The starting design was a 90-residue helical minibinder modelled against an Exportin-2-like protein from Pentapetalae.

Target sequence: MNWKHKDCAIYLVVSLSTKKAGTSNVSTDLVDVQSFFQSVIVPELQSSDVNGYPMLKADALKFFTMFRSQISKHVALQYLPDLVRFLTAESNVVHSYAASCIEKLLKDEGGRARYSSADIAPIFPIYTTS

Starting binder sequence: QRRRLRRRVIRVLRRLRSGDNPEQARRALQYLFADFGPSITISEKAVRRVLRRMEELAEETDDEERLRRLLRVVEIMDRLVRRIERRRRR

In silico complex, binder last:
Amino acid sequence: MNWKHKDCAIYLVVSLSTKKAGTSNVSTDLVDVQSFFQSVIVPELQSSDVNGYPMLKADALKFFTMFRSQISKHVALQYLPDLVRFLTAESNVVHSYAASCIEKLLKDEGGRARYSSADIAPIFPIYTTS
Amino acid sequence: QRRRLRRRVIRVLRRLRSGDNPEQARRALQYLFADFGPSITISEKAVRRVLRRMEELAEETDDEERLRRLLRVVEIMDRLVRRIERRRRR
Repeated sequence: MNWKHKDCAIYLVVSLSTKKAGTSNVSTDLVDVQSFFQSVIVPELQSSDVNGYPMLKADALKFFTMFRSQISKHVALQYLPDLVRFLTAESNVVHSYAASCIEKLLKDEGGRARYSSADIAPIFPIYTTS
Repeated sequence: QRRRLRRRVIRVLRRLRSGDNPEQARRALQYLFADFGPSITISEKAVRRVLRRMEELAEETDDEERLRRLLRVVEIMDRLVRRIERRRRR
């Protein structure tokens, strides 16, 4: 079982992505962000078991939050239903990170809506009509 | 205690940064990320930056849980380095 290695890898990328004045972001020395998102993060976000391996779920949600601007706007929005699903997680860390991730995904840096209703409607086709 | 956790993390990191251990640390990181799909080639210069930033993070972090997480990471790296060393000595 490599879940501990997976946890280690994601944690390194996330924790080293924070910049201080005068320091470089070394996370991009470890991974190609788009490839790592698709191969490592997406499987955790799409897991039907929101309570399985809560450390991995928290890591994935934190990654998505931190790197959302490096994922195309339309692609990032496709995962909103998965983020909403994680609001039901038993882990306080997981559902708190999910809530924070949703807030940051839906807002631009100025605090304004990043997506229109036309952007969101296709994501929830069962529950929305445009 | 946070002080004990911090000292342990920094001790492991300084060992990983000494002698020719940075090249073994590079291989360990390369190995760690290789299992997770396409990855970039990690340079020795990048490894030195990573290890320095981890040490800075250990010194700046006041949170015991974050230090425990960081300790697990450095211990995994140290274990991988030791495994790489054993293969070279066969």

Binder L32, F33 and F36 lay against the target's first helix, with F33 reaching a hydrophobic patch around target L12, V13 and L30. Binder I40, I42 and helix 3 followed the target's V26–D32 stretch, where binder R49 paired with target D29. From helix 4, binder R69, V73 and I76 met target H5, D7, C8 and Y11.

All structures and binding effects here were predictions from computer-built interfaces, not measurements. Each mutant was made from, and compared with, the best design so far, called the reference.

## Mutant 1

D35->L changed a binder loop residue without a steady contact, and V73->W enlarged one resting on target C8, Y11 and L12. The pair was expected to hurt badly. L35 found no partner, and W73 kept only C8. The indole may have fitted poorly, though its effect was not isolated.

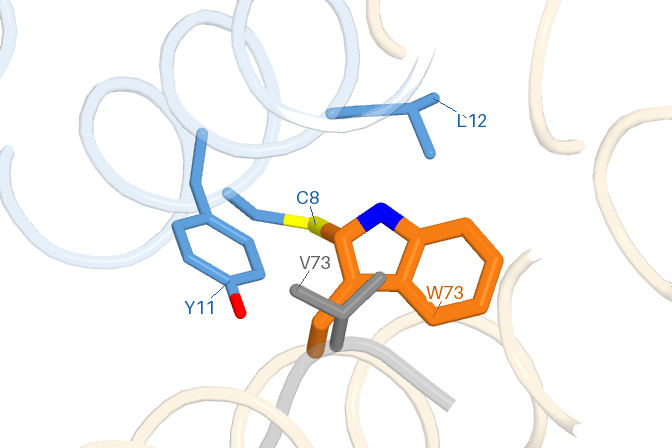
Binder V73->W beside target C8, Y11 and L12, with the old side chain gray, the new one orange and target residues blue. Dashes in these pictures mark polar contacts in a single prediction; the text goes by what most predictions agree on, which may be fewer bonds.

## Mutant 2

F33->V shrank the helix 2 residue spanning target A9, L12, V13, L30, V31 and F36, while R69->K altered the binder's salt-bridge partner for target D7 and D59. The predicted effect was strongly negative. K69 kept both bridges, but V33 only grazed target L30 and V31, suggesting that lost hydrophobic packing was the greater cost.

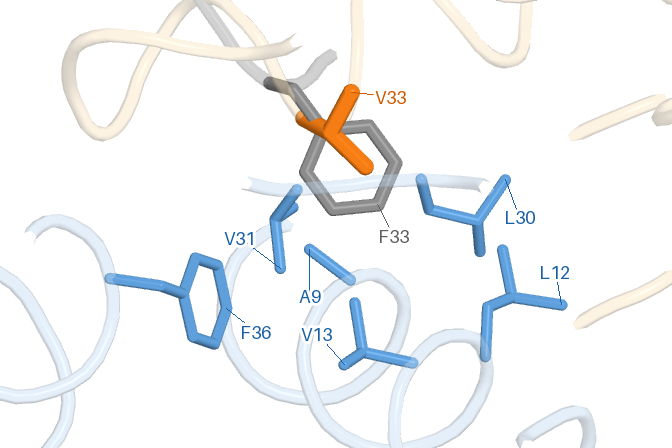
Binder F33->V with target A9, L12, V13, L30, V31 and F36.

## Mutant 3

L29->H and L80->Q made two binder leucines polar; the first had brushed target L12 and L30, the second target H5. Together they were expected to hurt considerably. H29 hardly reached L30, Q80 had no steady partner, and binder L32 lost target H5 and A9. The leucines may have helped position the binder's helices.

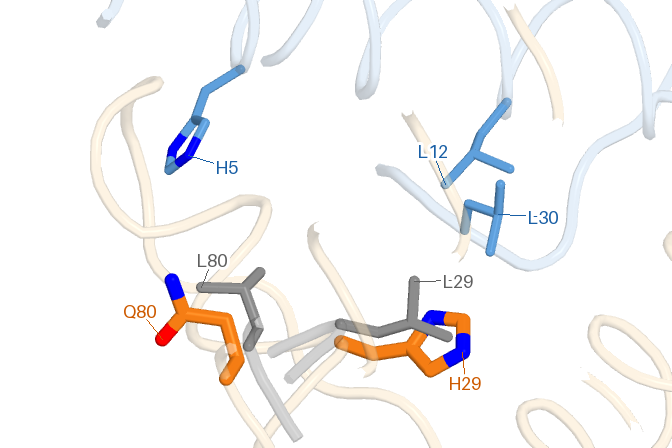
Binder L29->H and L80->Q with target H5, L12 and L30.

## Mutant 4

F33->L and R69->L placed leucines at the binder's contacts with the hydrophobic patch and with acidic target D7 and D59. A large negative effect was predicted. L33 held target A9, L30 and V31 but missed L12, V13 and F36, and L69 could form no salt bridges. Either loss could have been responsible.

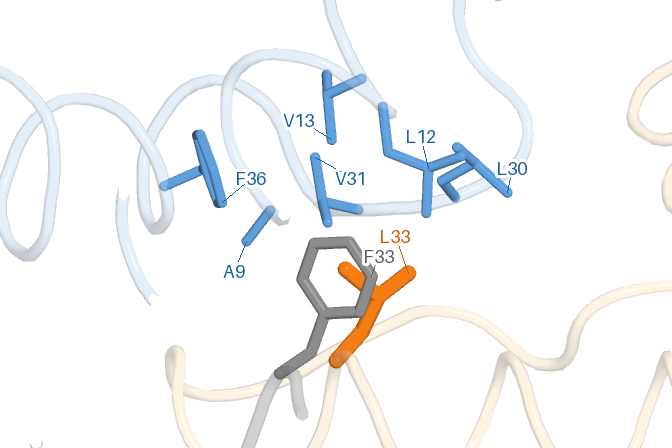
Binder F33->L with target A9, L12, V13, L30, V31 and F36.

## Mutant 5

F36->Y and I40->V changed binder loop residues lying on target H5, K6, A9 and V40 and on target D29–D32, respectively. In helix 4, R69->H replaced the partner of target D7 and D59, and I76->V trimmed a contact with target H5 and C8. The set was expected to help, and became the reference.

Y36 gained a hydrogen bond to the target K6 backbone, and H69 hydrogen-bonded to target D7 while lying against Y11 and M55. Binder V40 kept only target L30, and V76 met target K4 and C8. Rings combining packing with hydrogen bonding plausibly suited these partly polar sites, but no substitution could be credited alone.

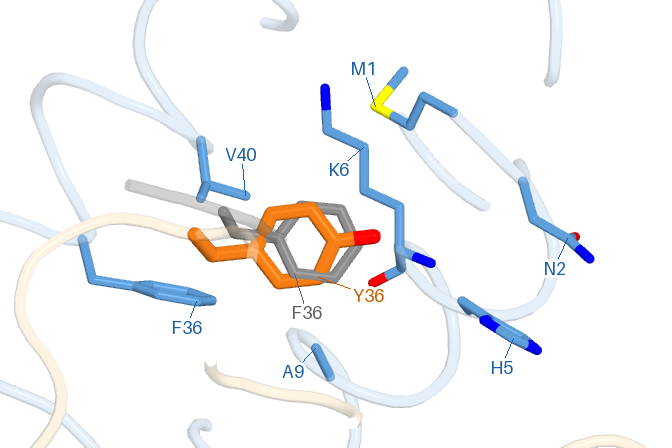
Binder F36->Y with target M1, N2, H5, K6, A9, F36 and V40.

## Mutant 6

I42->K charged a binder loop residue that rested on target L30. The predicted effect was negative. K42 made no steady contact, and the bridge from binder R49 to target D29 disappeared. Lysine probably suited this nonpolar spot poorly and disturbed its neighbours.

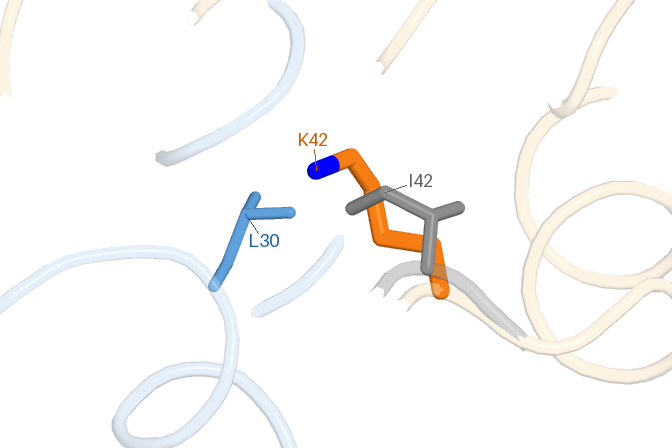
Binder I42->K near target L30, with the old binder laid onto the new pose.

## Mutant 7

V40->L lengthened a binder contact with target L30, and L70->P replaced a helix 4 contact with target Y11. This mutant was expected to hurt. L40 added target V31 and P70 retained Y11, but binder M77 lost target L12. Proline lacks a backbone amide hydrogen and may have distorted the helix.

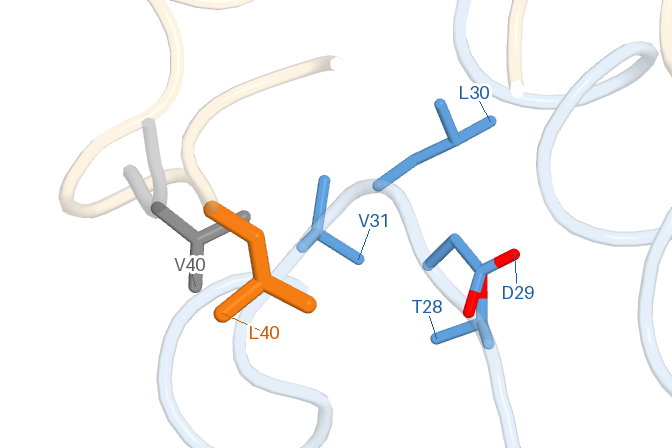
Binder V40->L with target T28, D29, L30 and V31.

## Mutant 8

P38->G removed a binder loop proline touching target S35, while A46->L enlarged a helix 3 residue that scarcely reached target D29. The predicted effect was positive, and both substitutions entered the reference. L46 packed against target D29 and L30, as binder I42 left L30; G38 skimmed target L30 and V31. Better filling by leucine, a more flexible loop, or both could explain the gain.

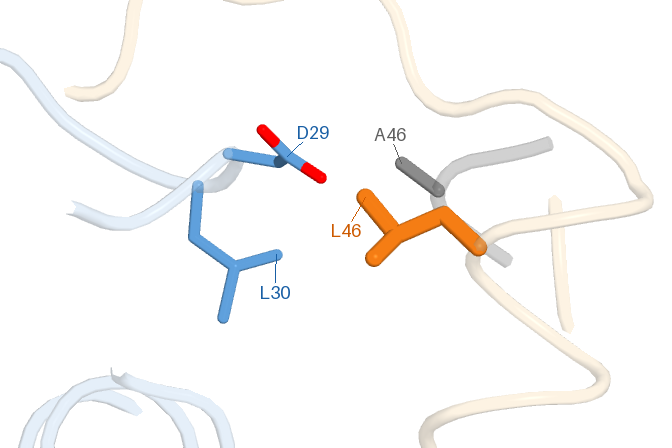
Binder A46->L with target D29 and L30.

## Mutant 9

F33->A truncated the binder's ring in the hydrophobic patch, and V73->M changed its contact with target C8, Y11 and L12. R49->Y and R53->F replaced arginines hydrogen-bonded to the backbone of target L16 and S15, respectively; R49 also paired with target D29. The combination was expected to hurt severely. No reliable binding arrangement emerged, so new contacts could not be assigned. Removing hydrophobic and polar anchors together was a likely cause.

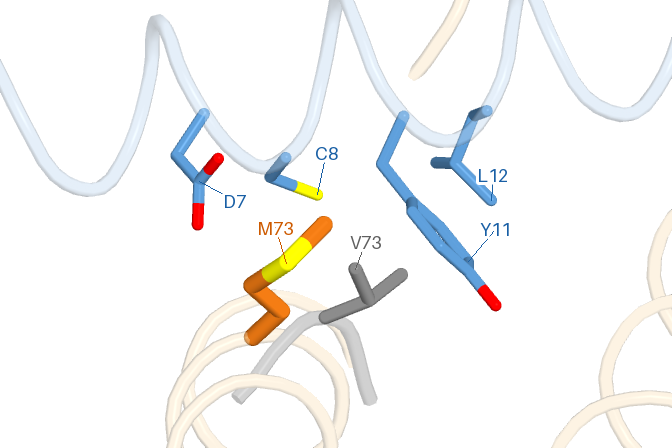
Binder V73->M with target D7, C8, Y11 and L12.

## Mutant 10

V76->L extended a helix 4 residue touching target K4 and C8. The predicted effect was neutral, and valine stayed. L76 kept C8 and exchanged K4 for target H5, apparently an even trade.

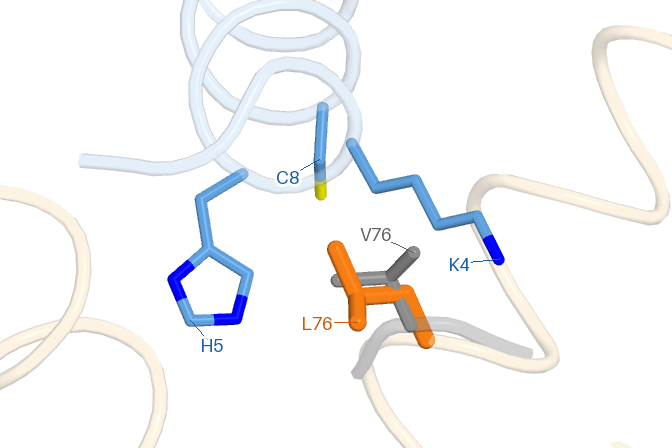
Binder V76->L with target K4, H5 and C8.

## Mutant 11

L57->V shortened a helix 3 contact with target Y11, and R66->M uncharged a helix 4 residue lightly touching target V93 and Y97. Their predicted effect was sharply negative. M66 settled on V93, but V57 hardly reached Y11, which binder M54 also lost. Poorer coverage of that tyrosine probably contributed.

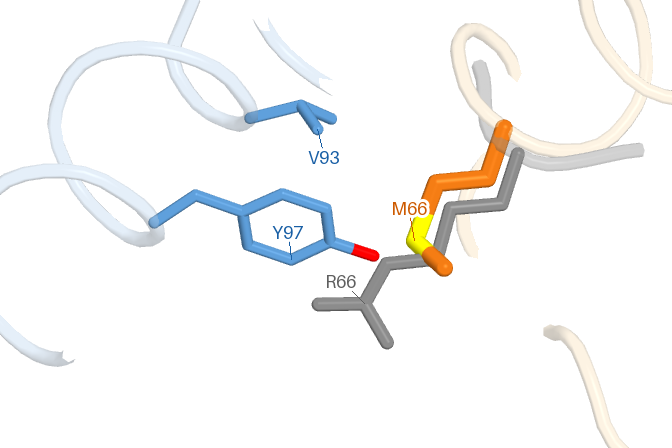
Binder R66->M with target V93 and Y97.

## Mutant 12

D35->G removed a binder side chain that just brushed target H5. It was expected to make little difference and was not kept. G35 only grazed target M1, consistent with a peripheral position.

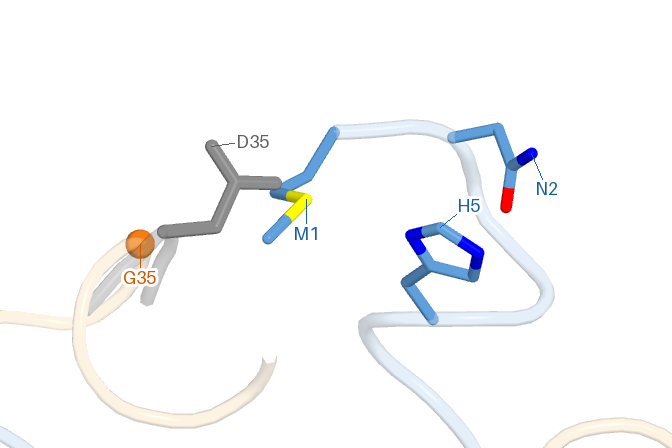
Binder D35->G with target M1, N2 and H5.

## Mutant 13

L29->M and R66->F changed binder residues in light contact with target L12 and with target V93 and Y97, respectively. These were expected to hurt greatly. M29 skimmed target L30, and F66 lay on target Y11. Meanwhile binder M54 lost Y11 and binder R53 lost target S15, so the new ring may have unsettled helix 3.

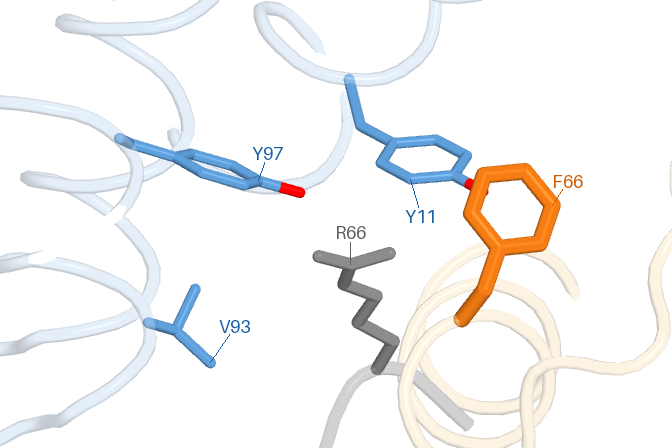
Binder R66->F with target Y11, V93 and Y97.

## Mutant 14

L57->T put a short, polar residue at the binder's helix 3 contact with target Y11. The prediction was for a negative effect. Like valine before it, threonine scarcely reached the ring, and binder M54 again lost Y11. This single substitution suggested that leucine's length mattered.

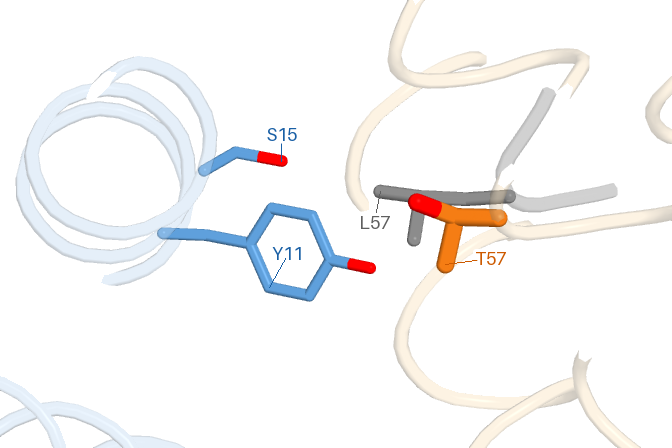
Binder L57->T with target Y11 and S15.

## Mutant 15

R72->F replaced a helix 4 arginine that touched target W3 and M55 and lay near target K4. The substitution was expected to help, and was carried forward. F72 packed against target W3, K4, D7 and M55. It probably relieved repulsion between like charges while offering the tryptophan and methionine a nonpolar face.

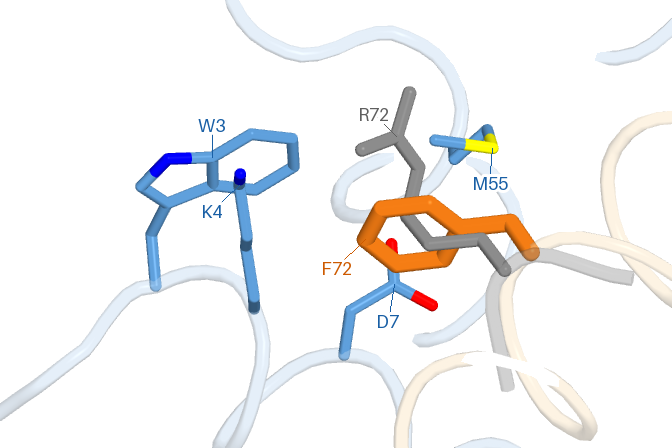
Binder R72->F with target W3, K4, D7 and M55.

## Mutant 16

F72->I removed the binder's ring from target W3, K4, D7 and M55, while V73->Y enlarged the residue on target C8 and Y11. The predicted effect was large and negative. Y73 hydrogen-bonded to target D7 and D59, but I72 lost W3 and D7, and binder R53 left target S15. The new bonds apparently could not offset those losses.

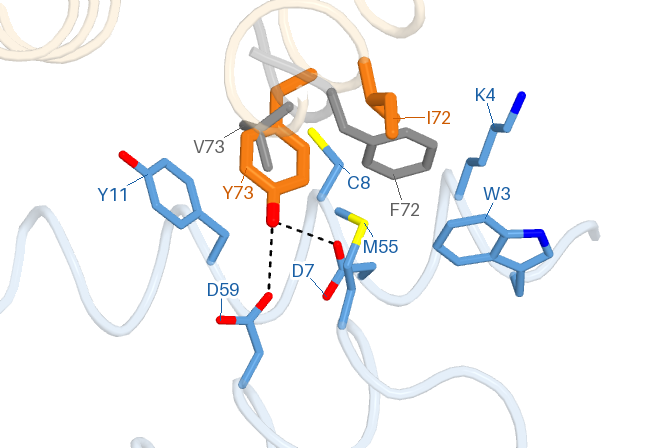
Binder V73->Y and F72->I with target W3, K4, D7, C8, Y11, M55 and D59.

## Mutant 17

Y36->F, H69->R and F72->R restored starting residues at binder positions touching, respectively, target A9, F36 and V40; D7, Y11, M55 and D59; and W3, K4, D7 and M55. R66->G removed a contact with target V93 and Y97. The four were expected to hurt substantially.

Binder F36 packed broadly and R69 regained its salt bridges, but R72 only brushed target D7 and M55, and G66 had no steady partner. Losing F72 probably contributed, given mutant 15, and glycine may have loosened helix 4.

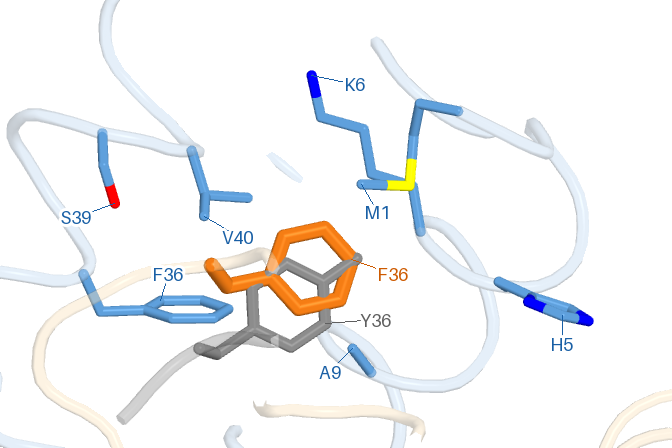
Binder Y36->F with target M1, H5, K6, A9, F36, S39 and V40.

## Mutant 18

V73->F introduced a ring at the binder's contact with target C8 and Y11. The predicted effect was about nil, so the reference stood. F73 added target L12, while binder M54 lost L12 and L57 lost Y11. Gains and losses seemingly cancelled, and bulk alone did not explain the earlier results at this position.

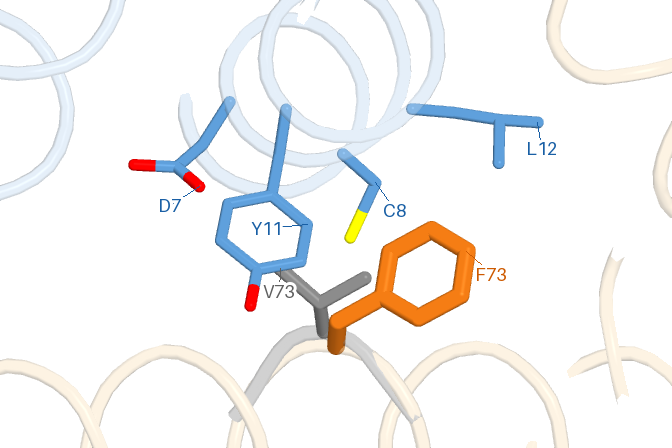
Binder V73->F with target D7, C8, Y11 and L12.

## Mutant 19

E65->Q neutralized a helix 4 residue that hydrogen-bonded to target S91 and touched V93, and L80->N altered the binder's contact with target H5. The pair was expected to hurt. N80 hydrogen-bonded to H5, but Q65 lost S91, and binder R66 left target V93 and Y97. That loosened edge may have outweighed the new bond.

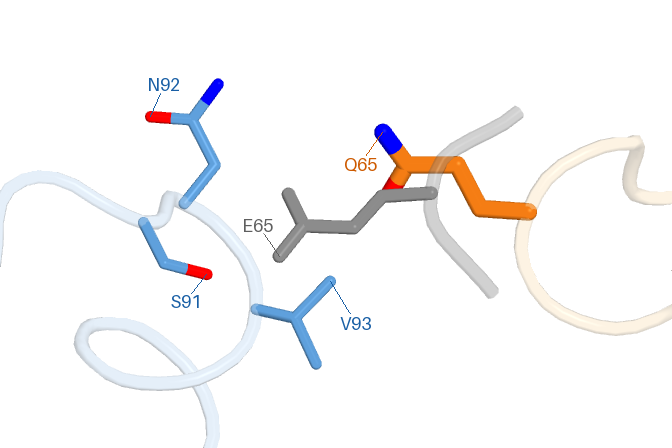
Binder E65->Q with target S91, N92 and V93.

## The final design and the target's preferences

Mutant 15 was the best design, with a confidently modelled interface and predicted binding far better than the start's. It carried F36->Y, P38->G, I40->V, A46->L, R69->H, R72->F and I76->V.

Final binder sequence: QRRRLRRRVIRVLRRLRSGDNPEQARRALQYLFADYGGSVTISEKLVRRVLRRMEELAEETDDEERLRHLLFVVEVMDRLVRRIERRRRR

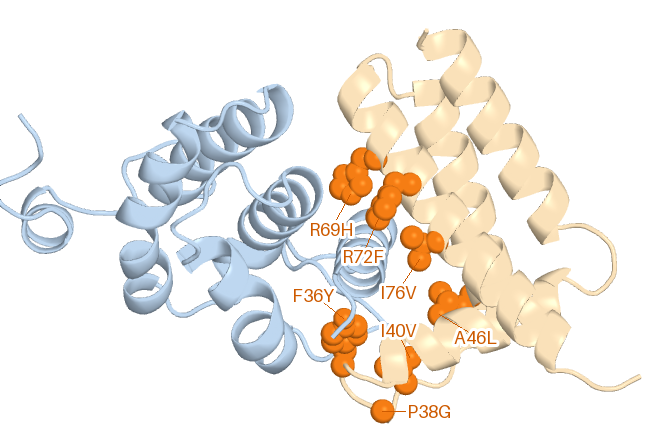
The whole final complex, with the target pale blue, the binder pale orange and side chains that differ from the start as orange spheres.

The predictions favored broad nonpolar coverage of the target's first helix: binder F33 in the patch around target L12 and L30, L57 reaching target Y11, and F72 against target W3 and M55. Positions 57 and 72 were supported by single substitutions, whereas F33 was only changed alongside others. Binder Y36 and L46 arrived in favorable combinations, position 73 accepted valine or phenylalanine, and position 76 valine or leucine.

Around this core, the favored design matched polar groups: binder H69 with target D7 and D59, R49 with target D29, R53 with the target S15 backbone, and E65 with target S91. The predictions argued against positive charge at binder 42 or 72 and a short side chain at 57. Less directly, they disfavored shrinking F33, making L29 or L80 polar, replacing R66, and putting proline in helix 4.